Designing a helical minibinder for a bacterial PIN domain

The target is a bacterial PIN domain-containing protein, possibly just one domain of it. The site spans several helices and loops, mixing acidic side chains with nonpolar patches. The binder has 64 residues and two helices. All structures and outcomes here are computed from modelled interfaces, not measured.

Target: MKLYLLDANVLITANRDYYSMEMVPVFWEWLLHMAERGHVKMPIETLEEVRDGGGKVKKDALVSWLNRADVYEKLVLEEDAVPEIVAAVMAKGYAPDLDETELEAVGRDPFLIAYAAADRDNRVVVSIEVSAPAKKRANRRVPDACHDNGVSVCNTFTMLRELGFTTAWIKPAA

Starting binder: MFRAEYLPELKEFAENLTRYLSRLIKRYRRRAESGDDDDDRSERFFRRLERLRRKLKEIIKEAE

Predicted starting complex, target first:
């Protein structure tokens, strides 16, 4: 069974556009169940990017949800990044000579891809970004950087299909 | 497995990534000192950033 590693925008768009916590709470219960079983995780760098970028978003329902200890601990990937892999991902997926401004623009995406690259056969990056191979350096898209690093990538809906999410899902008895 | 063929570019990239991590560590240290954030989770993240930076500095030293 594959482990799906979520980009920050996967949860943001799920809450904003597809499965709002108010209207579709079963999605978020299901997601936590998948995280508890080890099928879905978020790298700590990605989680902190959501928390950090949301200073004014601290009152957002998603950020509040992520700040719950029972949510955070189930979702976070308890693993250190491998520096050689992060460096290789940045060089192969973006550029070998990114400057500090470009590194800031790339943000936390190379960490996400590197966690998947550490176990390529068993891990999949989940991203809502659309491939744009002509983009260069810091502007490269996650799916394109994944491809350049031999990392599997899919979108949210593919992940949901592979893991069998339906609104008819019933949380198993404790 | 890590591939040795990336070693020359790895040093330069590790130096840039180390500088980026230092800026991020400084930002989180400042937030922790001001009391604006959850100490347990911020401390966990901060410690992981420090470990990563330390390992990158070791790579840079070994690549001389």
């Amino acid at each position: 069974m594959k482990l799906y590693l979520l980009d920050a925008n996967v949860l943001i768009t799920a809450n904003r556009d597809y499965y709002s916590m108010e209207m579709v709470p079963v999605f978020w219960e299901w997601l936590l169940h998948m995280a508890e079983r080890g099928h879905v995780k978020m790298p700590i760098e990605t989680l902190e990017e959501v928390r950090d970028g949301g200073g004014k978003v601290k009152k957002d329902a998603l950020v509040s949800w992520l700040n719950r200890a029972d949510v955070y601990e189930k979702l976070v990937l308890e693993e250190d990044a491998v520096p050689e892999i992060v460096a290789a991902v940045m060089a192969k997926g973006y550029a070998p000579d990114l400057d500090e401004t470009e590194l800031e623009a790339v943000g936390r995406d190379p960490f996400l891809i590197a966690y998947a690259a550490a176990d390529r056969d068993n891990r999949v990056v989940v991203s809502i970004e659309v491939s744009a191979p002509a983009k260069k350096r810091a502007n490269r898209r996650v799916p394109d950087a994944c491809h350049d690093n031999g990392v599997s990538v899919c979108n949210t809906f593919t992940m949901l299909r592979e893991l069998g999410f339906t609104t008819a899902w019933i949380k198993p008895a404790a | 497995m890590f591939r040795a063929e990336y070693l020359p570019e790895l040093k330069e990239f590790a130096e840039n990534l180390t500088r980026y991590l230092s800026r991020l560590i400084k930002r989180y240290r400042r937030r922790a000192e001001s009391g604006d954030d959850d100490d347990d989770r911020s401390e966990r993240f901060f410690r992981r950033l420090e470990r990563l930076r330390r390992k990158l500095k070791e790579i840079i030293k070994e690549a001389e």

The starting binder is the first working design. The grip of its R48Q/K55R variant is predicted to loosen sharply, with no reliable pose. Binder Arg48 normally pairs with target Asp80 and hydrogen-bonds to Tyr115 and nearby backbone, while binder Lys55 just rests on target Pro83. Losing that arginine's charge and reach seems the likelier cause.

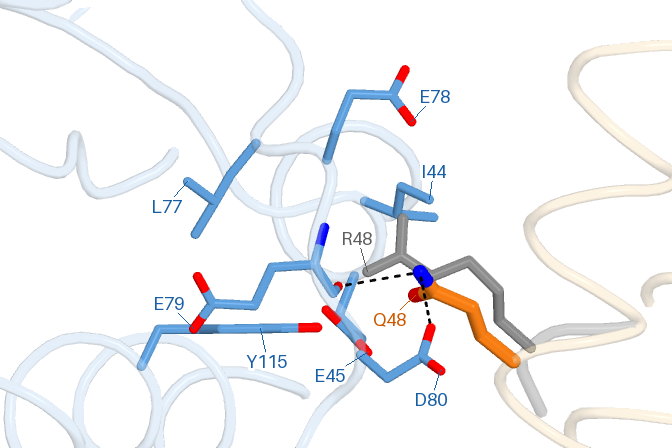
R48Q near target Glu79, Asp80 and Tyr115, with the old side chain gray, the new one orange and target residues blue. Dashes in these pictures mark polar contacts in a single prediction; some don't hold up in repeat predictions, and the text doesn't count them.

With L17V/R41Y, the binder likely ranks far below the working design, and its placement is uncertain. The changes shorten Leu17, which lies against target Val86 and Met90, and remove Arg41, which meets target Arg51, Asn67 and Tyr72. Either could be responsible.

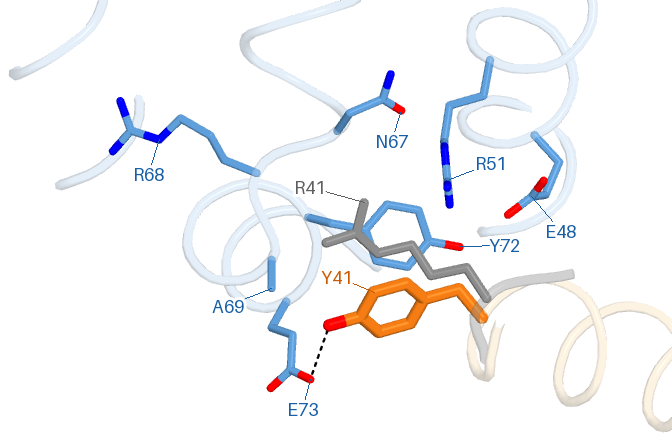
R41Y near target Arg51, Asn67 and Tyr72.

Next is F2Y/Y20H, and modelled binding drops. Binder position 2, in a loop, goes from grazing the target to no lasting contact. The binder's His20 meets target Leu103 and Glu104 as Tyr20 did, but a smaller, more polar ring may cover the leucine less well.

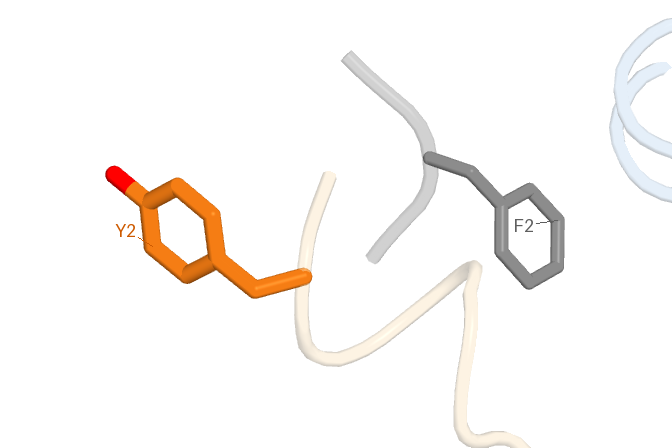
F2Y, with the old binder laid onto the new pose and no target residue close enough to draw.

The predicted grip of R41Q/R51L loosens, and no dependable pose emerges. Besides replacing binder Arg41, this removes the salt bridge from binder Arg51 to target Asp80. Leucine cannot pair with an acid, which may contribute.

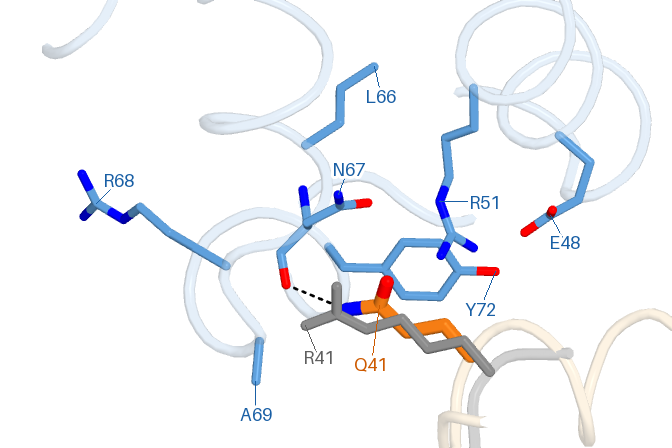
R41Q near target Arg51, Asn67 and Tyr72.

With Y28Q/R41F, the binder likely ranks above the working design. Binder Gln28 only brushes target Glu48, giving up the tyrosine's backbone hydrogen bond there and its contact with Asp52. On the second helix, Phe41 settles against target Ile44, Leu47, Glu48, Arg51 and Tyr72. A nonpolar ring plausibly suits those carbon-rich surfaces better than a positive charge beside the target's arginine. Both changes carry forward.

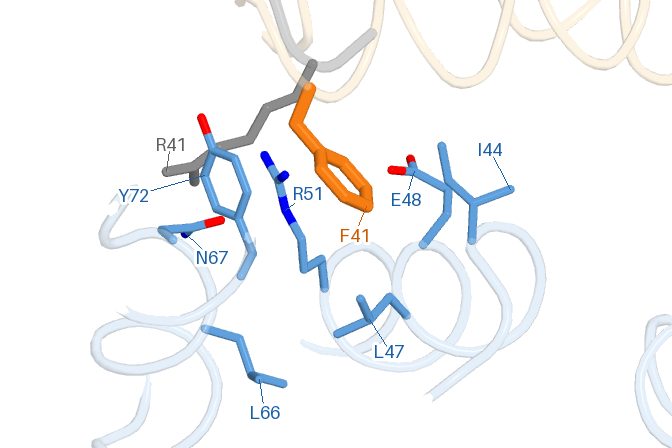
R41F among target Ile44, Leu47, Glu48, Arg51 and Tyr72.

Trying L21W/Q28R sends modelled binding steeply down. Binder Trp21 presses on target Phe111, which leucine scarcely reached, while Arg28 finds no stable partner despite nearby target Glu48. The tryptophan may crowd the interface, but the contacts do not explain so large a loss.

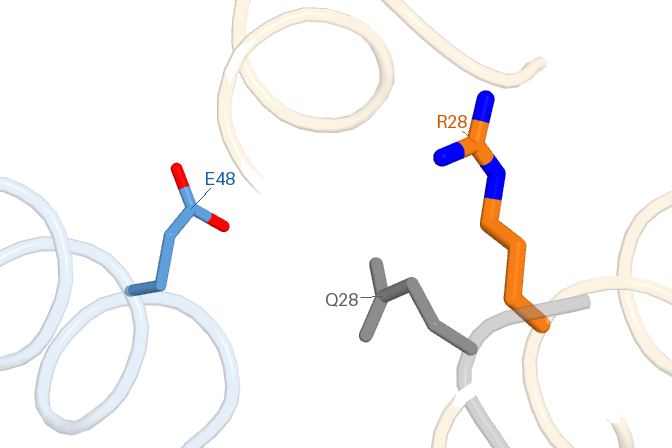
Q28R near target Glu48.

The grip of R27A/I59V is expected to loosen. Alanine gives up the salt bridge from binder Arg27 to target Glu104, and the shorter Val59 keeps target Glu84 but loses Pro83. Either loss could matter.

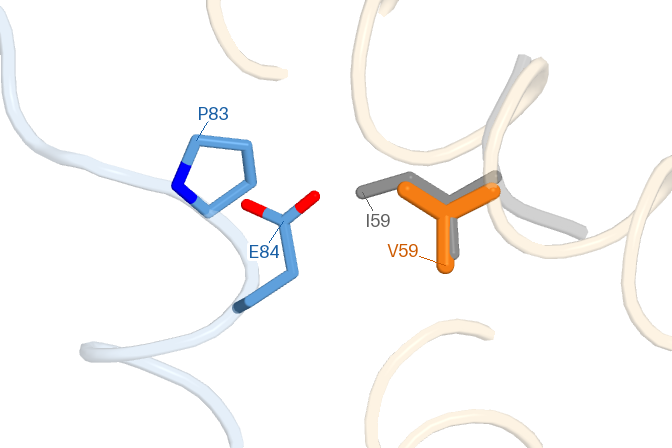
I59V beside target Pro83 and Glu84.

With R23L/F45M, the binder likely outranks the working design. Binder Leu23 still leans on target Glu100, but without the arginine's salt bridges to Glu100 and Glu104. Met45 covers the same target residues as phenylalanine: Ile44, Glu45 and Glu48. Its flexibility may allow better seating, since binder Leu10, Asn16 and Leu24 gain contacts, though some polar links from the second helix disappear. Both changes stay.

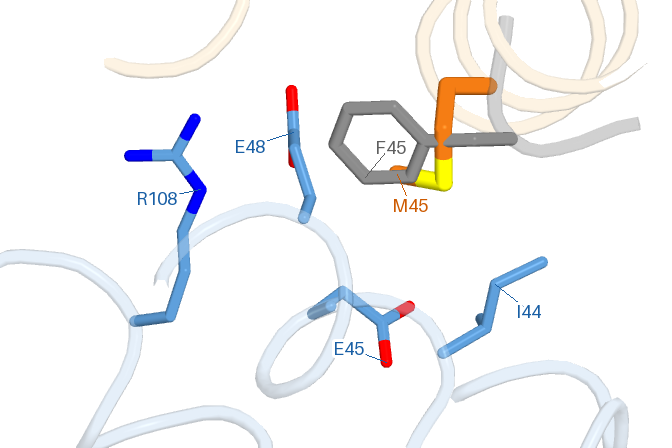
F45M near target Ile44, Glu45 and Glu48.

For R31H/I59L, modelled binding falls heavily. Binder Leu59 keeps the isoleucine's contacts with target Pro83 and Glu84, but His31, short and mostly neutral, loses the arginine's salt bridge to target Asp52. Binder Arg48 also lets go of target Glu45 and Tyr115. The lost polar links are plausible culprits.

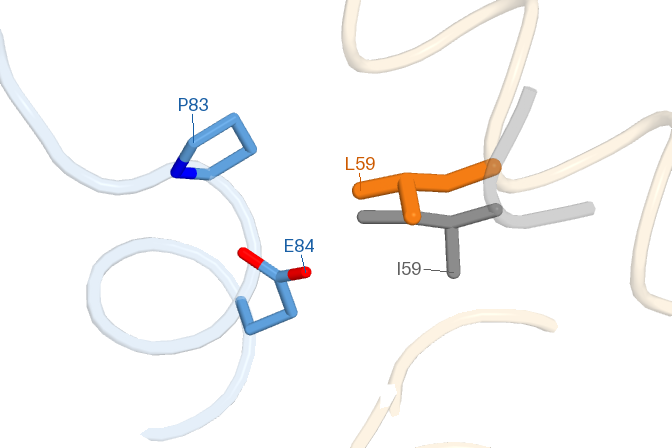
I59L beside target Pro83 and Glu84.

The predicted grip of R31N/F41Y loosens greatly, leaving no trustworthy pose. Asparagine removes the charge facing target Asp52, and tyrosine adds a hydroxyl to the ring that sat by target Ile44 and Leu47. Their effects cannot be separated.

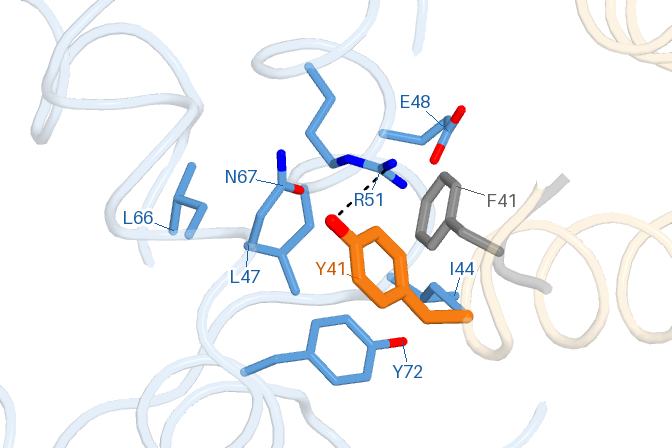
F41Y near target Ile44, Leu47, Arg51 and Tyr72.

With R44K/L49F, the binder likely ranks above the working design. Binder Lys44 preserves the arginine's hydrogen bond to target Tyr72 and salt bridge to Glu78, and also lies against target Ile44. Where binder Leu49 had no steady partner, Phe49 reaches target Glu45, Glu48 and Phe111, probably filling unused space. The pair joins the working design.

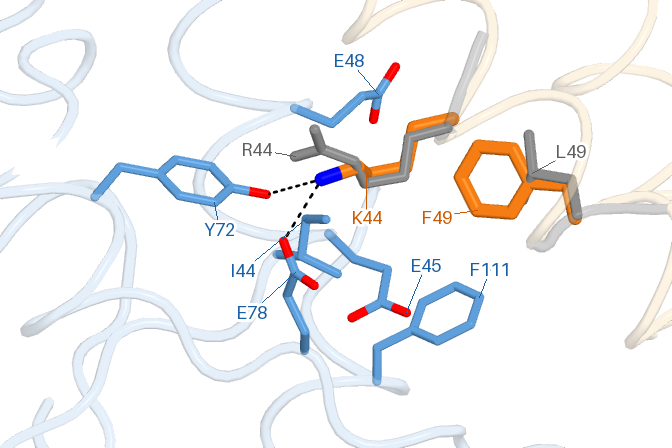
R44K/L49F among target Ile44, Glu45, Glu48, Tyr72, Glu78 and Phe111.

With L17R/Y20A, modelled binding plunges and the pose becomes unreliable. Arginine brings a charge to where binder Leu17 met target Val86, Ala87 and Met90. Alanine removes the ring covering target Leu103 and Gly107, along with hydrogen bonds to Gly107 and Arg108. Both seem poor matches for this largely nonpolar patch.

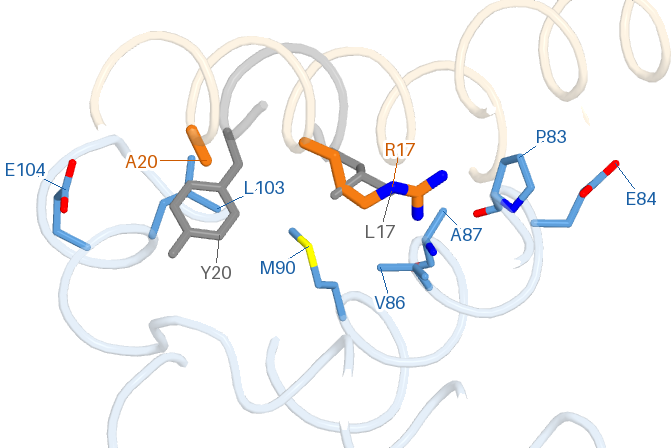
L17R/Y20A laid onto the earlier design's pose, near target Val86, Ala87, Met90 and Leu103.

The predicted grip of Y20L/L24F neither tightens nor loosens appreciably. Binder Leu20 gives up the tyrosine's hydrogen bonds but contacts target Met90 and Leu103. Phe24 covers target Gly107 and Arg108, where leucine made little contact, perhaps compensating. Neither change is kept.

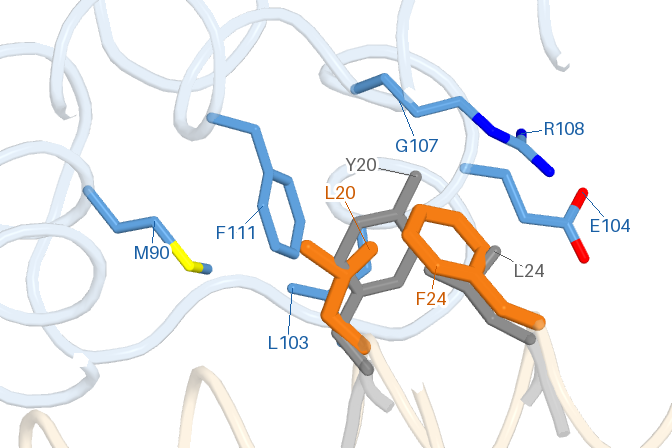
Y20L/L24F near target Met90, Leu103, Gly107 and Arg108.

With R48S/L52F, the binder likely ranks far below the working design, without a credible pose. Serine is too short to sustain binder Arg48's network, including salt bridges to target Glu45 and Asp80. Phenylalanine may also overfill binder Leu52's place among target Ala81, Pro83 and Phe111.

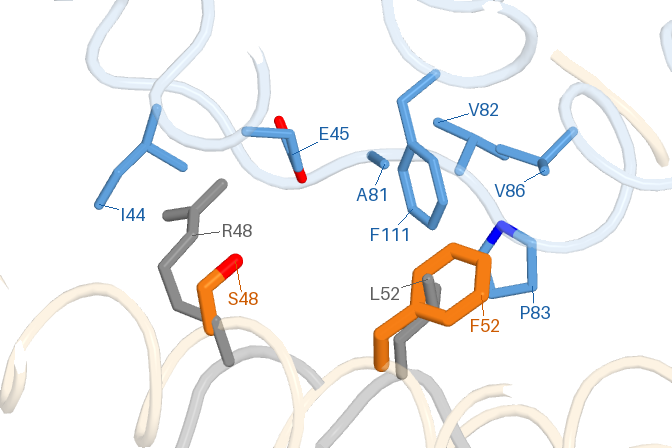
R48S/L52F near target Glu45, Ala81, Pro83 and Phe111.

Trying F41Y/K44R lowers modelled binding. Binder Tyr41 hydrogen-bonds to the backbone of target Ile44 and Glu48 but no longer packs against Ile44. The restored Arg44 only skims target Tyr72 and Glu78, which lysine engaged. The new bonds apparently fail to repay those losses.

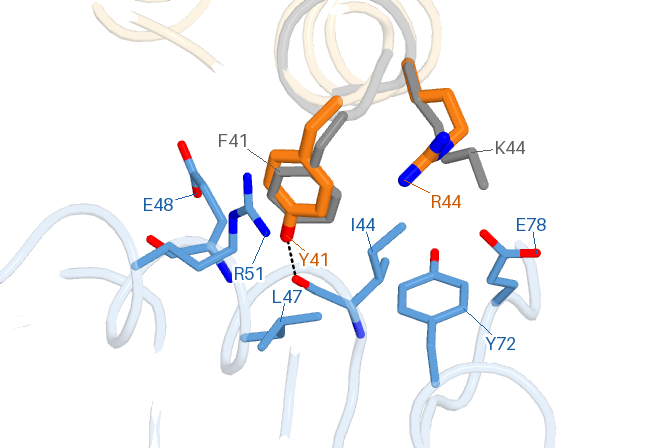
F41Y/K44R among target Ile44, Glu48, Tyr72 and Glu78.

The grip of L17S/Y20F is predicted to stay about the same. Binder Ser17 keeps only target Ala87, losing Val86 and Met90. Phe20 lacks the hydroxyl but spreads over target Met90, Leu103, Gly107, Pro110 and Phe111, possibly making up for the missing leucine. The working design stands.

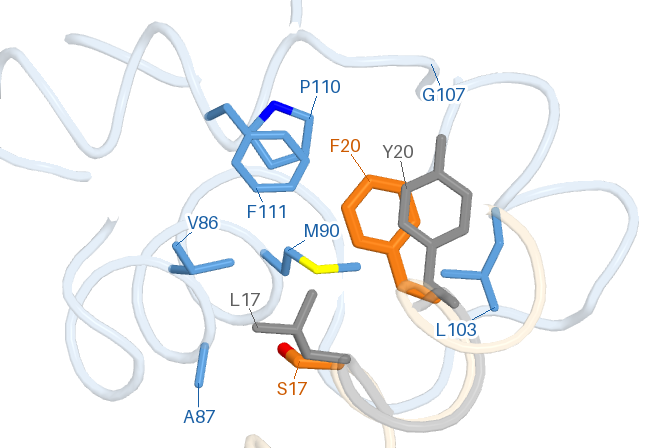
L17S/Y20F near target Ala87, Met90, Leu103, Pro110 and Phe111.

With R31Y/F41Y, the binder likely ranks below the working design. Binder Tyr31 trades salt bridges with target Glu48 and Asp52 for a hydrogen bond to Asp52 and contact with Gly55 and Lys56. Tyr41 keeps the ring's packing and adds backbone hydrogen bonds, while binder Lys44 loses its bond to target Tyr72. The missing charge may be the larger cost.

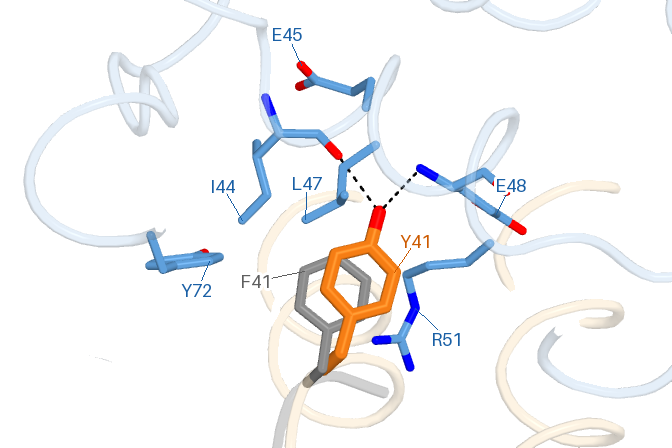
F41Y near target Ile44, Leu47, Glu48 and Arg51.

The best design overall carries R23L/Y28Q/R41F/R44K/F45M/L49F. It is predicted to bind far better than the start, with a confidently modelled interface.

Final binder: MFRAEYLPELKEFAENLTRYLSLLIKRQRRRAESGDDDDDFSEKMFRRFERLRRKLKEIIKEAE

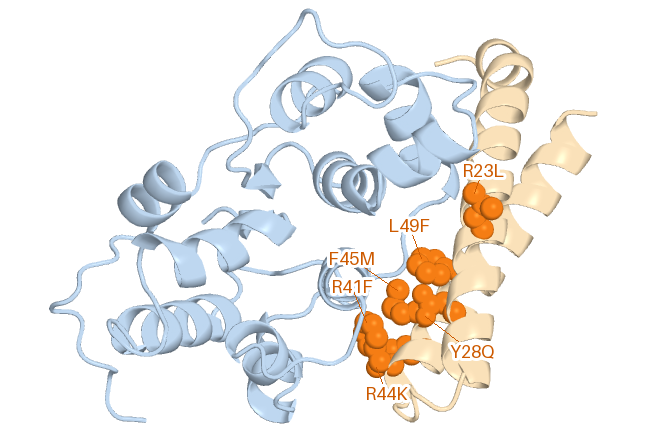
The final complex, with the target pale blue, the binder pale orange and side chains that differ from the start as orange spheres.

So what does this target want? Changes came in pairs, so individual roles are inferred. The predictions favor long, positive side chains facing selected acids: binder Arg48 at target Glu45 and Asp80, Arg31 at Glu48 and Asp52, and Lys44 at Glu78, probably supported by binder Arg27 and Arg51. Not every salt bridge seems necessary, since the binder does well with Leu23.

Between those charges, they favor nonpolar packing: binder Phe41 and Met45 around target Ile44, Phe49 and Leu52 against target Phe111, and a sizeable hydrophobic residue at binder position 20 over target Leu103. Tyrosine's hydroxyl appears dispensable there, and binder Leu17 can give way to serine when Phe20 accompanies it.

The predictions argue against replacing binder Arg31 or Arg48, putting a charge at position 17 or shrinking position 20 to alanine. They also discourage tyrosine at binder position 41, since every design introducing it fares worse, even where it adds hydrogen bonds.